Biochemist: The target is anthranilate/para-aminobenzoate synthase component II from Actinomycetes, possibly just one domain of it: MATTSSSPAPAPATPREHSSPKIAALRGIVRDVLESGTPLLAICLGHQVLSSLLGFSLIRKPQPYQGMQRSIDFFGRQERVGFYSTFVAVGDVPGLSISSDPDTGEVHALRAPGFASTQFHPESVLTEHGIDILAELLTGLL

The starting binder is a nanobody of 113 residues: QVQLVESGGGLVQPGRSLRLSCAASGYTISRAPMAWYRQAPGKQRELVASIIFGDRTLYADSVKGRFTISRDNGKNTVYLQMNSLKPEDTAVYYCNVIDDDYWGQGTQVTVSS

Here is the predicted structure of the unmutated complex.
């Protein structure tokens, strides 16, 4: 066994995806918004970009969701929400408030002063209380 | 071409302080989220502290109130001030650029009488 080489950058570190020019531009915009102190709410792809900039890993789902409704724990409350996702954020970054799947580690939503995001789509008809969820997230950003 | 070089580790007694430094070259840290991780023998690497956008800082619960991350953009260097050190803080400490997956070689911190 070679060794040990406890590699300093083990897998489940932040995925090293070479971003397309579009993704790279979005990462720059998200960074600029956060640095300016402007409140940010990011949804789906935006959640994935924000999550990677915060240190979460992005992984491809073994069974992608294509318009699937699921019940999730949304910050202590059960909500039925709509997903369309091939990639998801996983992990735990200390100091953030996170709603995640206890079995898979998938991060469904996160929030902190100044920013919030969801992997699911609050605006979808598959999200039963989407307006209330949006209002709650937006109020928390103020 | 990017290099992160940690320094400031050593052997100290419980209750004492150390300040770690991470000097970056080939990479400008002023707009980058930066982190300190640590790994004790036989354990998984864990995030200790990060400094992100707007210089907001995040800390693991085990170090909150004792450790402080900061940066000096003029020196292109990130610091970890570690106060009230405990034997449980014994580990190799690594500097990391979040999301670009650059890592330093690590610096050993040993807290023991």
């Amino acid at each position: 066994m070679a060794t040990t080489s406890s590699s300093p950058a083990p897998a489940p570190a932040t995925p090293r995806e070479h971003s397309s020019p579009k993704i790279a531009a979005l990462r720059g915009i998200v960074r600029d918004v956060l640095e300016s102190g402007t409140p940010l709410l990011a949804i789906c792809l935006g959640h994935q970009v924000l999550s990677s900039l915060l240190g979460f890993s992005l992984i491809r789902k073994p069974q992608p969701y294509q318009g699937m409704q699921r019940s999730i724990d949304f910050f202590g409350r059960q909500e039925r929400v709509g997903f369309y996702s091939t990639f998801v954020a996983v992990g735990d970054v200390p100091g953030l408030s996170i709603s995640s799947d206890p079995d898979t580690g998938e991060v469904h939503a996160l929030r902190a002063p100044g920013f919030a995001s969801t992997q699911f789509h609050p605006e979808s008809v598959l999200t039963e209380h989407g307006i209330d969820i949006l209002a709650e997230l937006l109020t928390g950003l103020l | 071409q990017v290099q992160l070089v940690e320094s400031g580790g050593g052997l100290v007694q419980p209750g004492r302080s150390l300040r770690l430094s991470c000097a970056a070259s080939g990479y400008t840290i002023s707009r980058a989220p930066m982190a300190w991780y640590r790994q004790a023998p036989g354990k998984q690497r864990e995030l200790v502290a990060s400094i992100i956008f707007g210089d907001r800082t995040l800390y693991a619960d085990s170090v909150k109130g004792r450790f402080t991350i900061s940066r000096d953009n003029g020196k292109n260097t990130v610091y970890l001030q570690m106060n009230s050190l405990k034997p449980e803080d014994t580990a190799v400490y690594y500097c990391n650029v979040i999301d670009d997956d650059y890592w330093g070689q690590g610096t050993q911190v040993t807290v023991s009488s």

Where does it sit?

Structural biologist: All structures and binding outcomes here are computed, with no experiment behind them. Numbering runs sequentially along each chain, without an antibody scheme. The target offers a helical surface with Leu34, Leu53 and Leu54 beside the charged Arg27, Arg31 and Glu35. The binder's CDR2 covers the middle and reaches target Pro113 and Phe115, CDR1 and CDR3 meet the charges, and the framework rests on the target loop around Pro94.

Biochemist: What does F53T+R56I do?

Structural biologist: In CDR2, Phe53 lies against target Arg31, Leu34, Glu35 and Leu53. Binder Arg56 contacts target Pro113 and Phe115 and hydrogen-bonds to the proline's backbone. The pair is predicted to be harmless, without a gain, so the starting design remains the parent, the one we build on. In a shifted pose, Thr53 keeps the old contacts except Leu53, Ile56 meets target Leu34 and Phe115, and binder Ile52 gains target Leu54. This repacking may offset the losses.

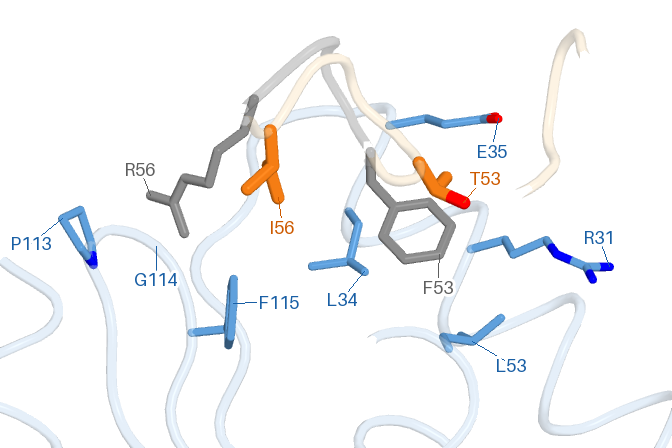
F53T+R56I, with old side chains gray, new ones orange and target residues blue, including Leu34, Pro113 and Phe115. Throughout, dashed lines are the polar contacts of just the one model drawn; the text goes by what most predictions agree on, which may be fewer bonds.

Biochemist: And P33R?

Structural biologist: Pro33 in CDR1 only grazes target Leu53. With arginine, the modelled interface deteriorates, and the change is dropped. The variant has no reliable placement, so contacts cannot tell us why.

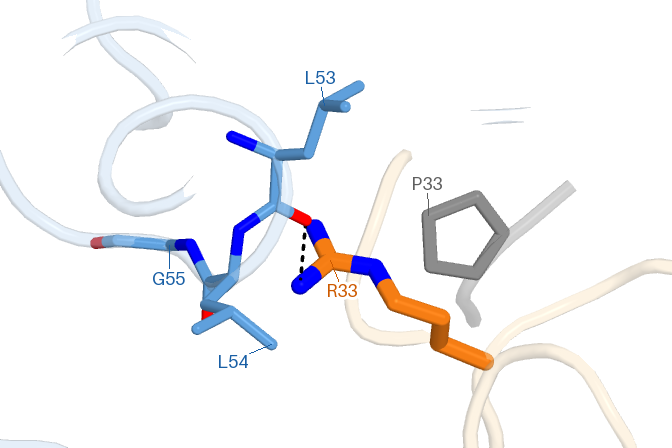
P33R beside target Leu53, Leu54 and Gly55.

Biochemist: What about R31K+I52H?

Structural biologist: The binder's own Arg31, in CDR1, forms salt bridges with target Asp32 and Glu35, while Ile52 in CDR2 brushes target Leu54. This pair is predicted to weaken binding greatly, leaving no dependable pose. Lysine may reproduce those bridges poorly, or polar histidine may suit the leucine surface badly. The parent stays.

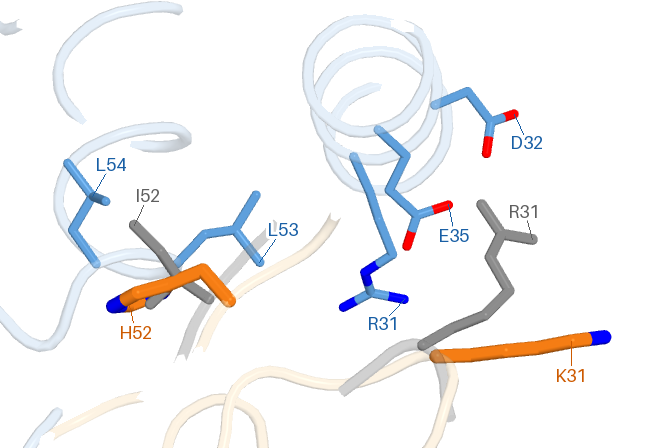
R31K+I52H laid onto the parent's pose, near target Asp32, Glu35 and Leu54.

Biochemist: How does G54R+D99E fare?

Structural biologist: Gly54 in CDR2 hardly reaches target Glu35. Asp99 in CDR3 makes a salt bridge with target Arg27 and contacts Leu53. The modelled interface improves, and this becomes the parent. Arg54 lies along target Glu35, Ser36 and Gly37, with backbone hydrogen bonds to Glu35. The longer Glu99 bridges both target Arg27 and Arg31, although binder Arg31 loses its bridge to Glu35. Either change could supply the gain.

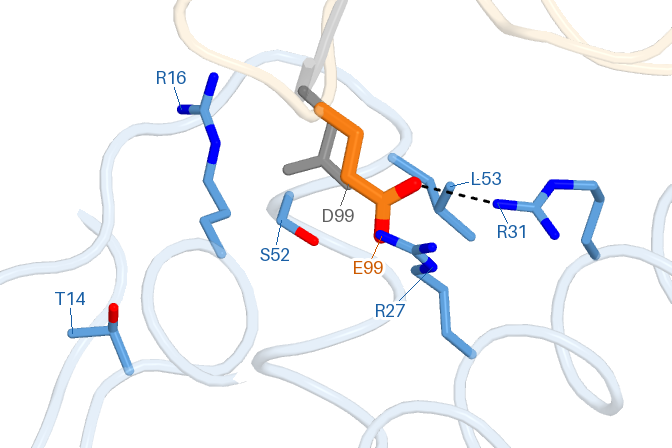
D99E with target residues including Arg27, Arg31 and Leu53.

Biochemist: What does P33R do in this parent?

Structural biologist: Pro33 again just skims target Leu53. Here the change is predicted to strengthen binding, and it is carried forward. Arg33 forms a salt bridge with target Glu35, despite the like charge of target Arg31 nearby. The pose shifts, bringing binder Ile52 against target Leu54 and Phe115, and binder Phe53 against that same leucine. Since this change was unfavorable before, it apparently depends on Arg54, Glu99 or both.

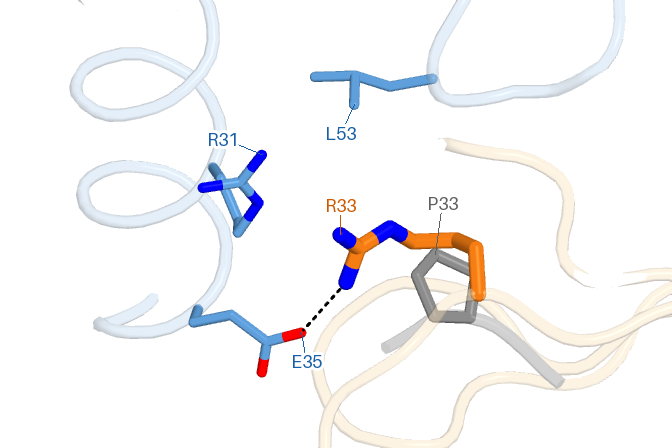
P33R with target Arg31, Glu35 and Leu53.

Biochemist: What happens with R31W+Y102W?

Structural biologist: In this parent, binder Arg31 pairs with target Glu35, and Tyr102 in CDR3 has no consistent partner. The variant is computed to be strongly unfavorable and is discarded. No convincing pose emerges. Trading a salt bridge for a bulky ring is a plausible cause, though the second tryptophan may contribute.

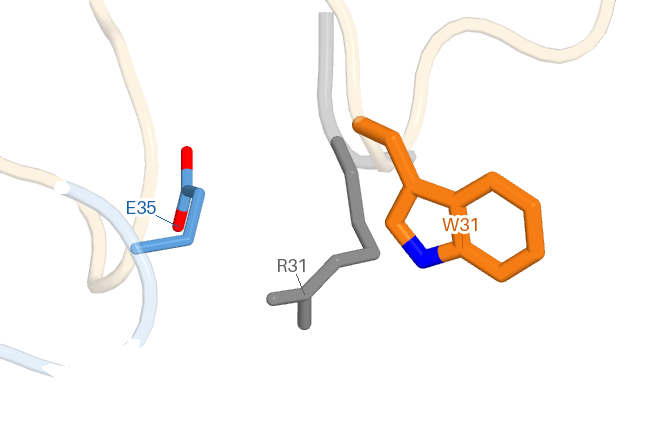
R31W overlaid on the parent's pose, beside target Glu35.

Biochemist: And Y59F?

Structural biologist: Tyr59 in CDR2 sits at the fringe of target Pro94 and Gly95. The modelled interaction is essentially unchanged, so the parent keeps tyrosine. Phe59 is equally peripheral, while binder Arg54 adds packing against target Ser36. The hydroxyl seems dispensable.

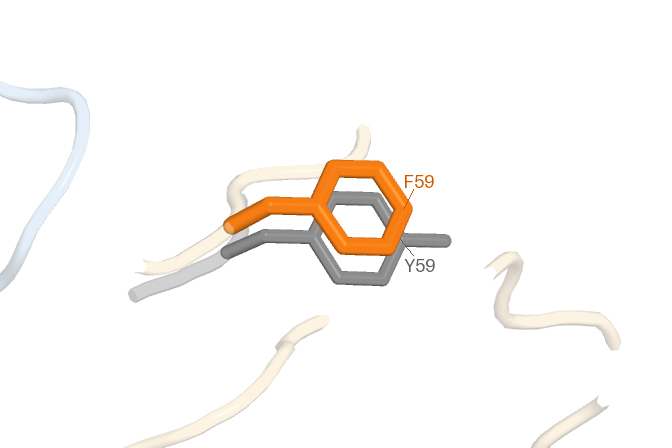
Y59F, with no target residue close enough to draw.

Biochemist: How about F53R+E99D?

Structural biologist: Binder Phe53 nestles among target Arg31, Leu34, Glu35, Leu53 and Leu54. Binder Glu99 has a backbone hydrogen bond with target Arg27, a salt bridge with Arg31 and contact with Leu53. The modelled interface deteriorates sharply, with no settled pose, and neither change is kept. I suspect the cost of putting a positive charge among leucines and beside an arginine, but the shorter acid is not excluded.

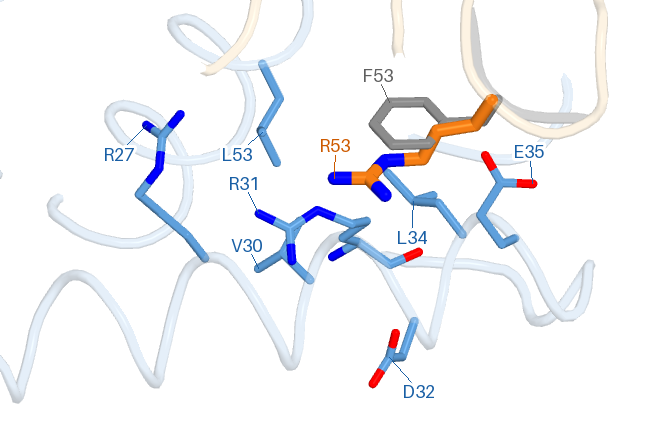
F53R placed on the parent's pose, among target Arg31, Leu34, Glu35 and Leu53.

Biochemist: What comes of R33A+I98V?

Structural biologist: Binder Arg33 bridges to target Glu35, and Ile98 in CDR3 rests on target Leu54. The pair is predicted to be harmful and is set aside. Both smaller side chains make only glancing contact. The pose moves, and binder Ile52 and Phe53 lose target Leu54, although binder Arg31 gains a bridge to target Asp32. The missing Arg33 bridge and looser packing probably outweigh that gain.

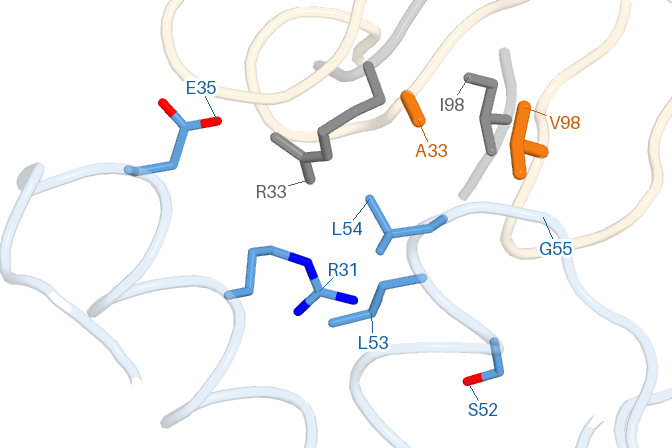
R33A+I98V near target Arg31, Glu35, Leu53 and Leu54.

Biochemist: And R33A alone?

Structural biologist: That removes the same bridge to target Glu35 while sparing binder Ile98. The modelled interaction still gets weaker, so Arg33 stays. Ala33 scarcely reaches target Leu53, and binder Ile52 and Phe53 again lose target Leu54, though binder Glu99 gains packing against target Arg27. Arg33 thus seems to support the neighboring hydrophobic contacts as well as pairing its charge.

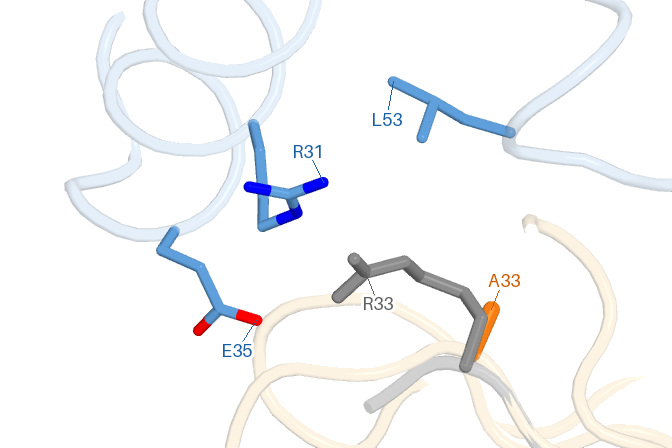
R33A with target Arg31, Glu35 and Leu53.

Biochemist: What does Y59D do?

Structural biologist: Binder Tyr59 has only its faint contact with target Pro94 and Gly95. Aspartate is computed to be neutral, and the parent is retained. Asp59 stays just as marginal, which probably explains why losing a ring and adding a charge matters so little.

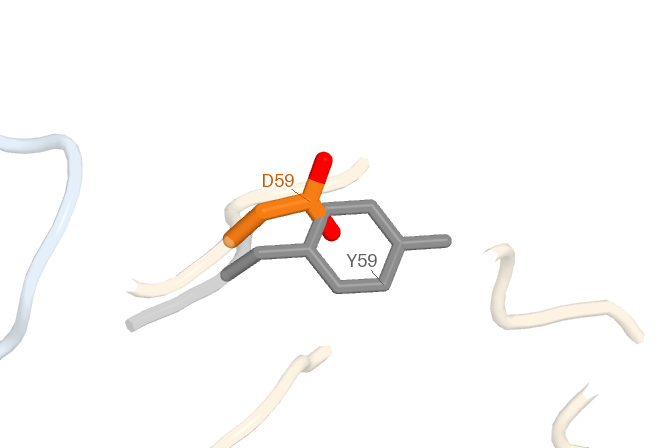
Y59D, with no target residue within drawing distance.

Biochemist: What about R33P+E99D?

Structural biologist: These restore starting residues where binder Arg33 pairs with target Glu35, and binder Glu99 meets target Arg27, Arg31 and Leu53. The combination is predicted to weaken binding and is not adopted. Asp99 still bridges target Arg31, and binder Ile98 gains a backbone hydrogen bond with target Arg16. But Pro33 offers no salt bridge, and binder Ile52 loses target Leu54. The resemblance to R33A points toward position 33.

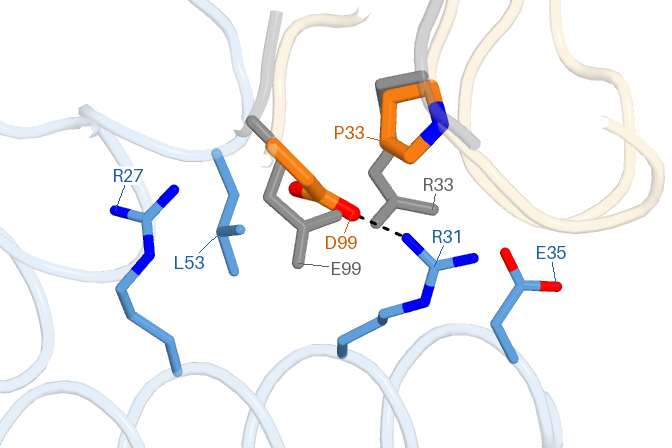
R33P+E99D with target Arg27, Arg31, Glu35 and Leu53.

Biochemist: And R31E+F53V?

Structural biologist: Binder Arg31 pairs with target Glu35, while binder Phe53 covers the leucine patch. The modelled interaction gets much weaker, without a trustworthy pose, and the parent stands. Glutamate could repel Glu35, and valine could leave the patch underfilled, but this variant cannot separate the two.

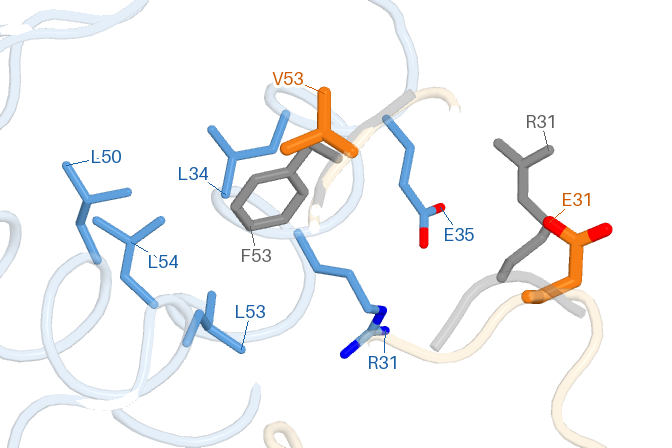
R31E+F53V near target Leu34, Glu35, Leu53 and Leu54.

Biochemist: How does F53R+Y59L turn out?

Structural biologist: Binder Phe53 is central on those leucines, whereas Tyr59 merely brushes target Pro94 and Gly95. The pair is predicted to be very harmful and is rejected. It has no credible placement. Because position 59 tolerates both phenylalanine and aspartate, arginine at 53 is the likelier cause.

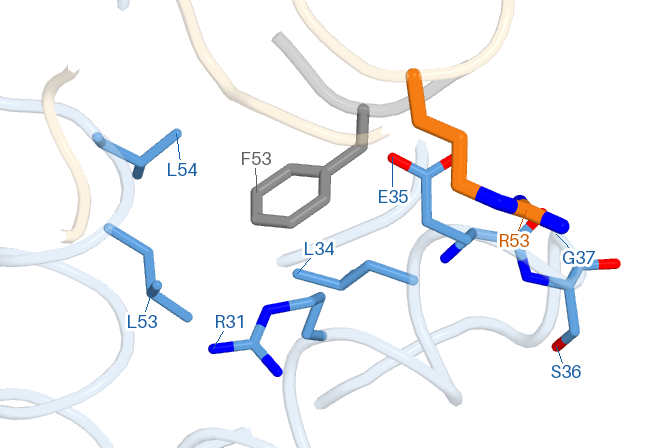
F53R superimposed on the parent's pose, near target Arg31, Leu34, Leu53 and Leu54.

Biochemist: What about R54K+Y102L?

Structural biologist: Binder Arg54 hydrogen-bonds to the backbone of target Glu35 and Ser36, and binder Tyr102 makes no lasting contact. This variant is computed to be unfavorable, so both stay. In a shifted pose, Lys54 keeps its own backbone bond to Glu35 and its packing against Glu35 and Gly37, but loses the bonds to the target backbone. Arginine's branched array of hydrogen-bond donors may matter here, though an indirect effect of Leu102 is possible.

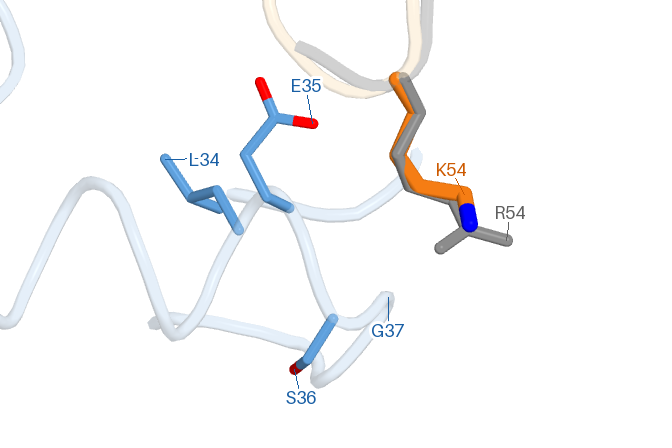
R54K beside target Leu34, Glu35, Ser36 and Gly37.

Biochemist: And E99D+D101N?

Structural biologist: Both are in CDR3, where Glu99 engages target Arg27, Arg31 and Leu53, and Asp101 has no regular partner. The pair is predicted to be helpful and gives the new parent. The pose shifts, and Asp99 retains the backbone hydrogen bond with Arg27 and the salt bridge with Arg31, without the Leu53 contact. Asn101 just grazes target Thr14. These contacts do not explain the gain.

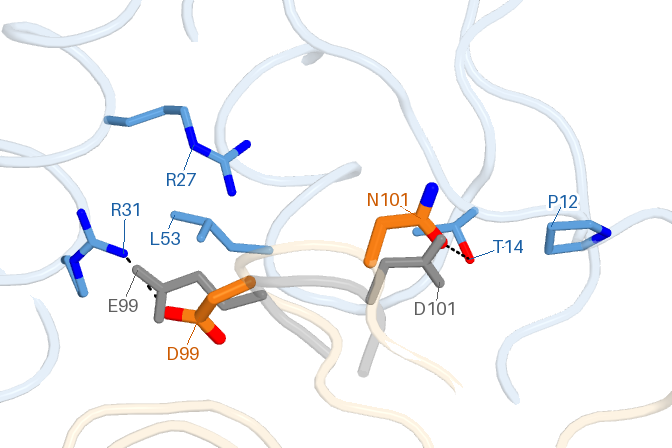
E99D+D101N with target Pro12, Thr14, Arg27, Arg31 and Leu53.

Biochemist: What happens with F53A+N101D?

Structural biologist: Binder Phe53 now reaches target Leu50 along with its previous partners, and binder Asn101 lightly contacts target Thr14. The modelled interface deteriorates severely, no pose is dependable, and the parent is kept. Alanine probably leaves the hydrophobic patch uncovered, although restoring the charge at 101 may also cost something.

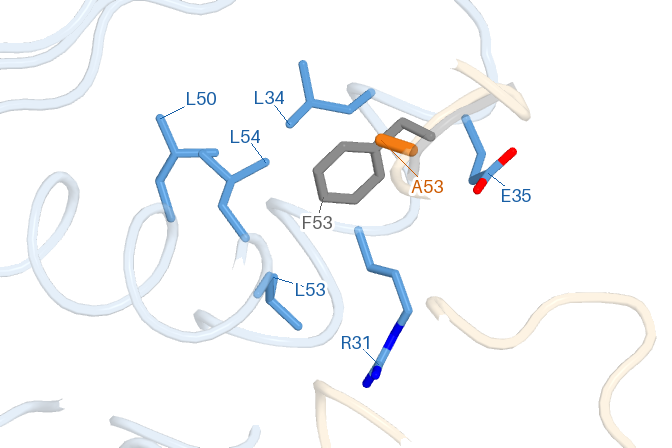
F53A laid onto the parent's pose, near target Leu34, Leu50, Leu53 and Leu54.

Biochemist: How about R33Y+L58M?

Structural biologist: Binder Arg33 lies against target Arg31 and bridges Glu35, while Leu58 in CDR2 rests on target Gly95 and Leu96. The modelled interaction gets weaker, so neither change is retained. Tyr33 contacts target Arg31 and Leu53 and hydrogen-bonds to Glu35, and Met58 keeps only Leu96. As the pose moves, binder Ile52 loses target Leu54 and Phe115, binder Phe53 trades target Arg31 for Phe115, and the two chains' Arg31 residues form a backbone hydrogen bond. The new contacts may not repay the lost salt bridge and packing, and either change could be responsible.

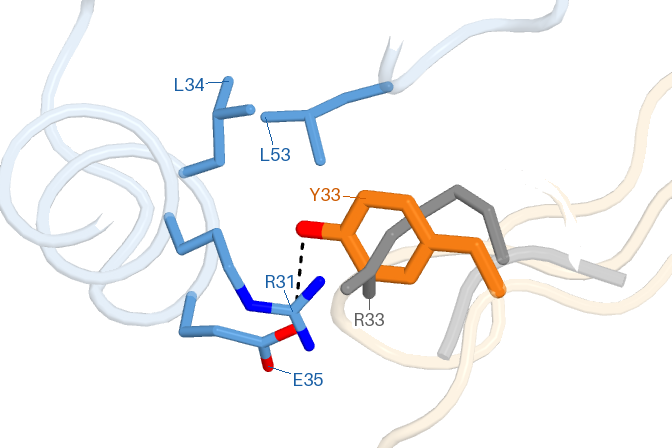
R33Y with target Arg31, Leu34, Glu35 and Leu53.

Biochemist: Which design comes out best overall?

Structural biologist: The one carrying P33R+G54R+D101N, with position 99 back at aspartate. Its modelled interface improves greatly on the start and is predicted with confidence. Its sequence is: QVQLVESGGGLVQPGRSLRLSCAASGYTISRARMAWYRQAPGKQRELVASIIFRDRTLYADSVKGRFTISRDNGKNTVYLQMNSLKPEDTAVYYCNVIDDNYWGQGTQVTVSS

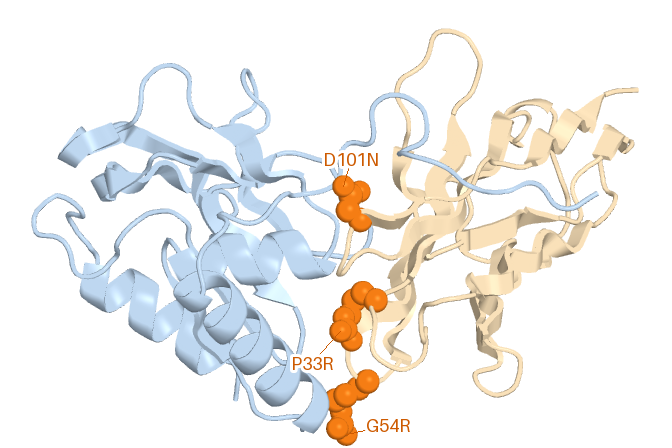
The whole final complex, with the target pale blue, the binder pale orange and side chains that differ from the start as orange spheres.

Biochemist: So what does this target want from a binder?

Structural biologist: The predictions favor a hydrophobic center with matched polar groups around it. Binder Ile52, Phe53 and Ile98 cover the target's helical leucines, while binder Leu47, Leu58 and Ala60 rest on the loop from Val93 to Leu96. At the rim, they favor arginine at 54 to hydrogen-bond with the target backbone and, in designs carrying it, arginine at 33 to pair with target Glu35. An acid at 99 meets target Arg31, and either length can serve, depending on its neighbors. Asn101 is favored together with Asp99, for unclear reasons, and position 59 is permissive.

They argue against removing Arg33 once it is established, and against variants with arginine, valine or alanine at 53 or a replacement for binder Arg31. Positions 31 and 53 are only ever changed alongside others, however, and threonine at 53 is tolerated with Ile56 in the starting design. What the predictions seem to favor there is keeping the leucine patch covered, whether by one large ring or by several side chains together.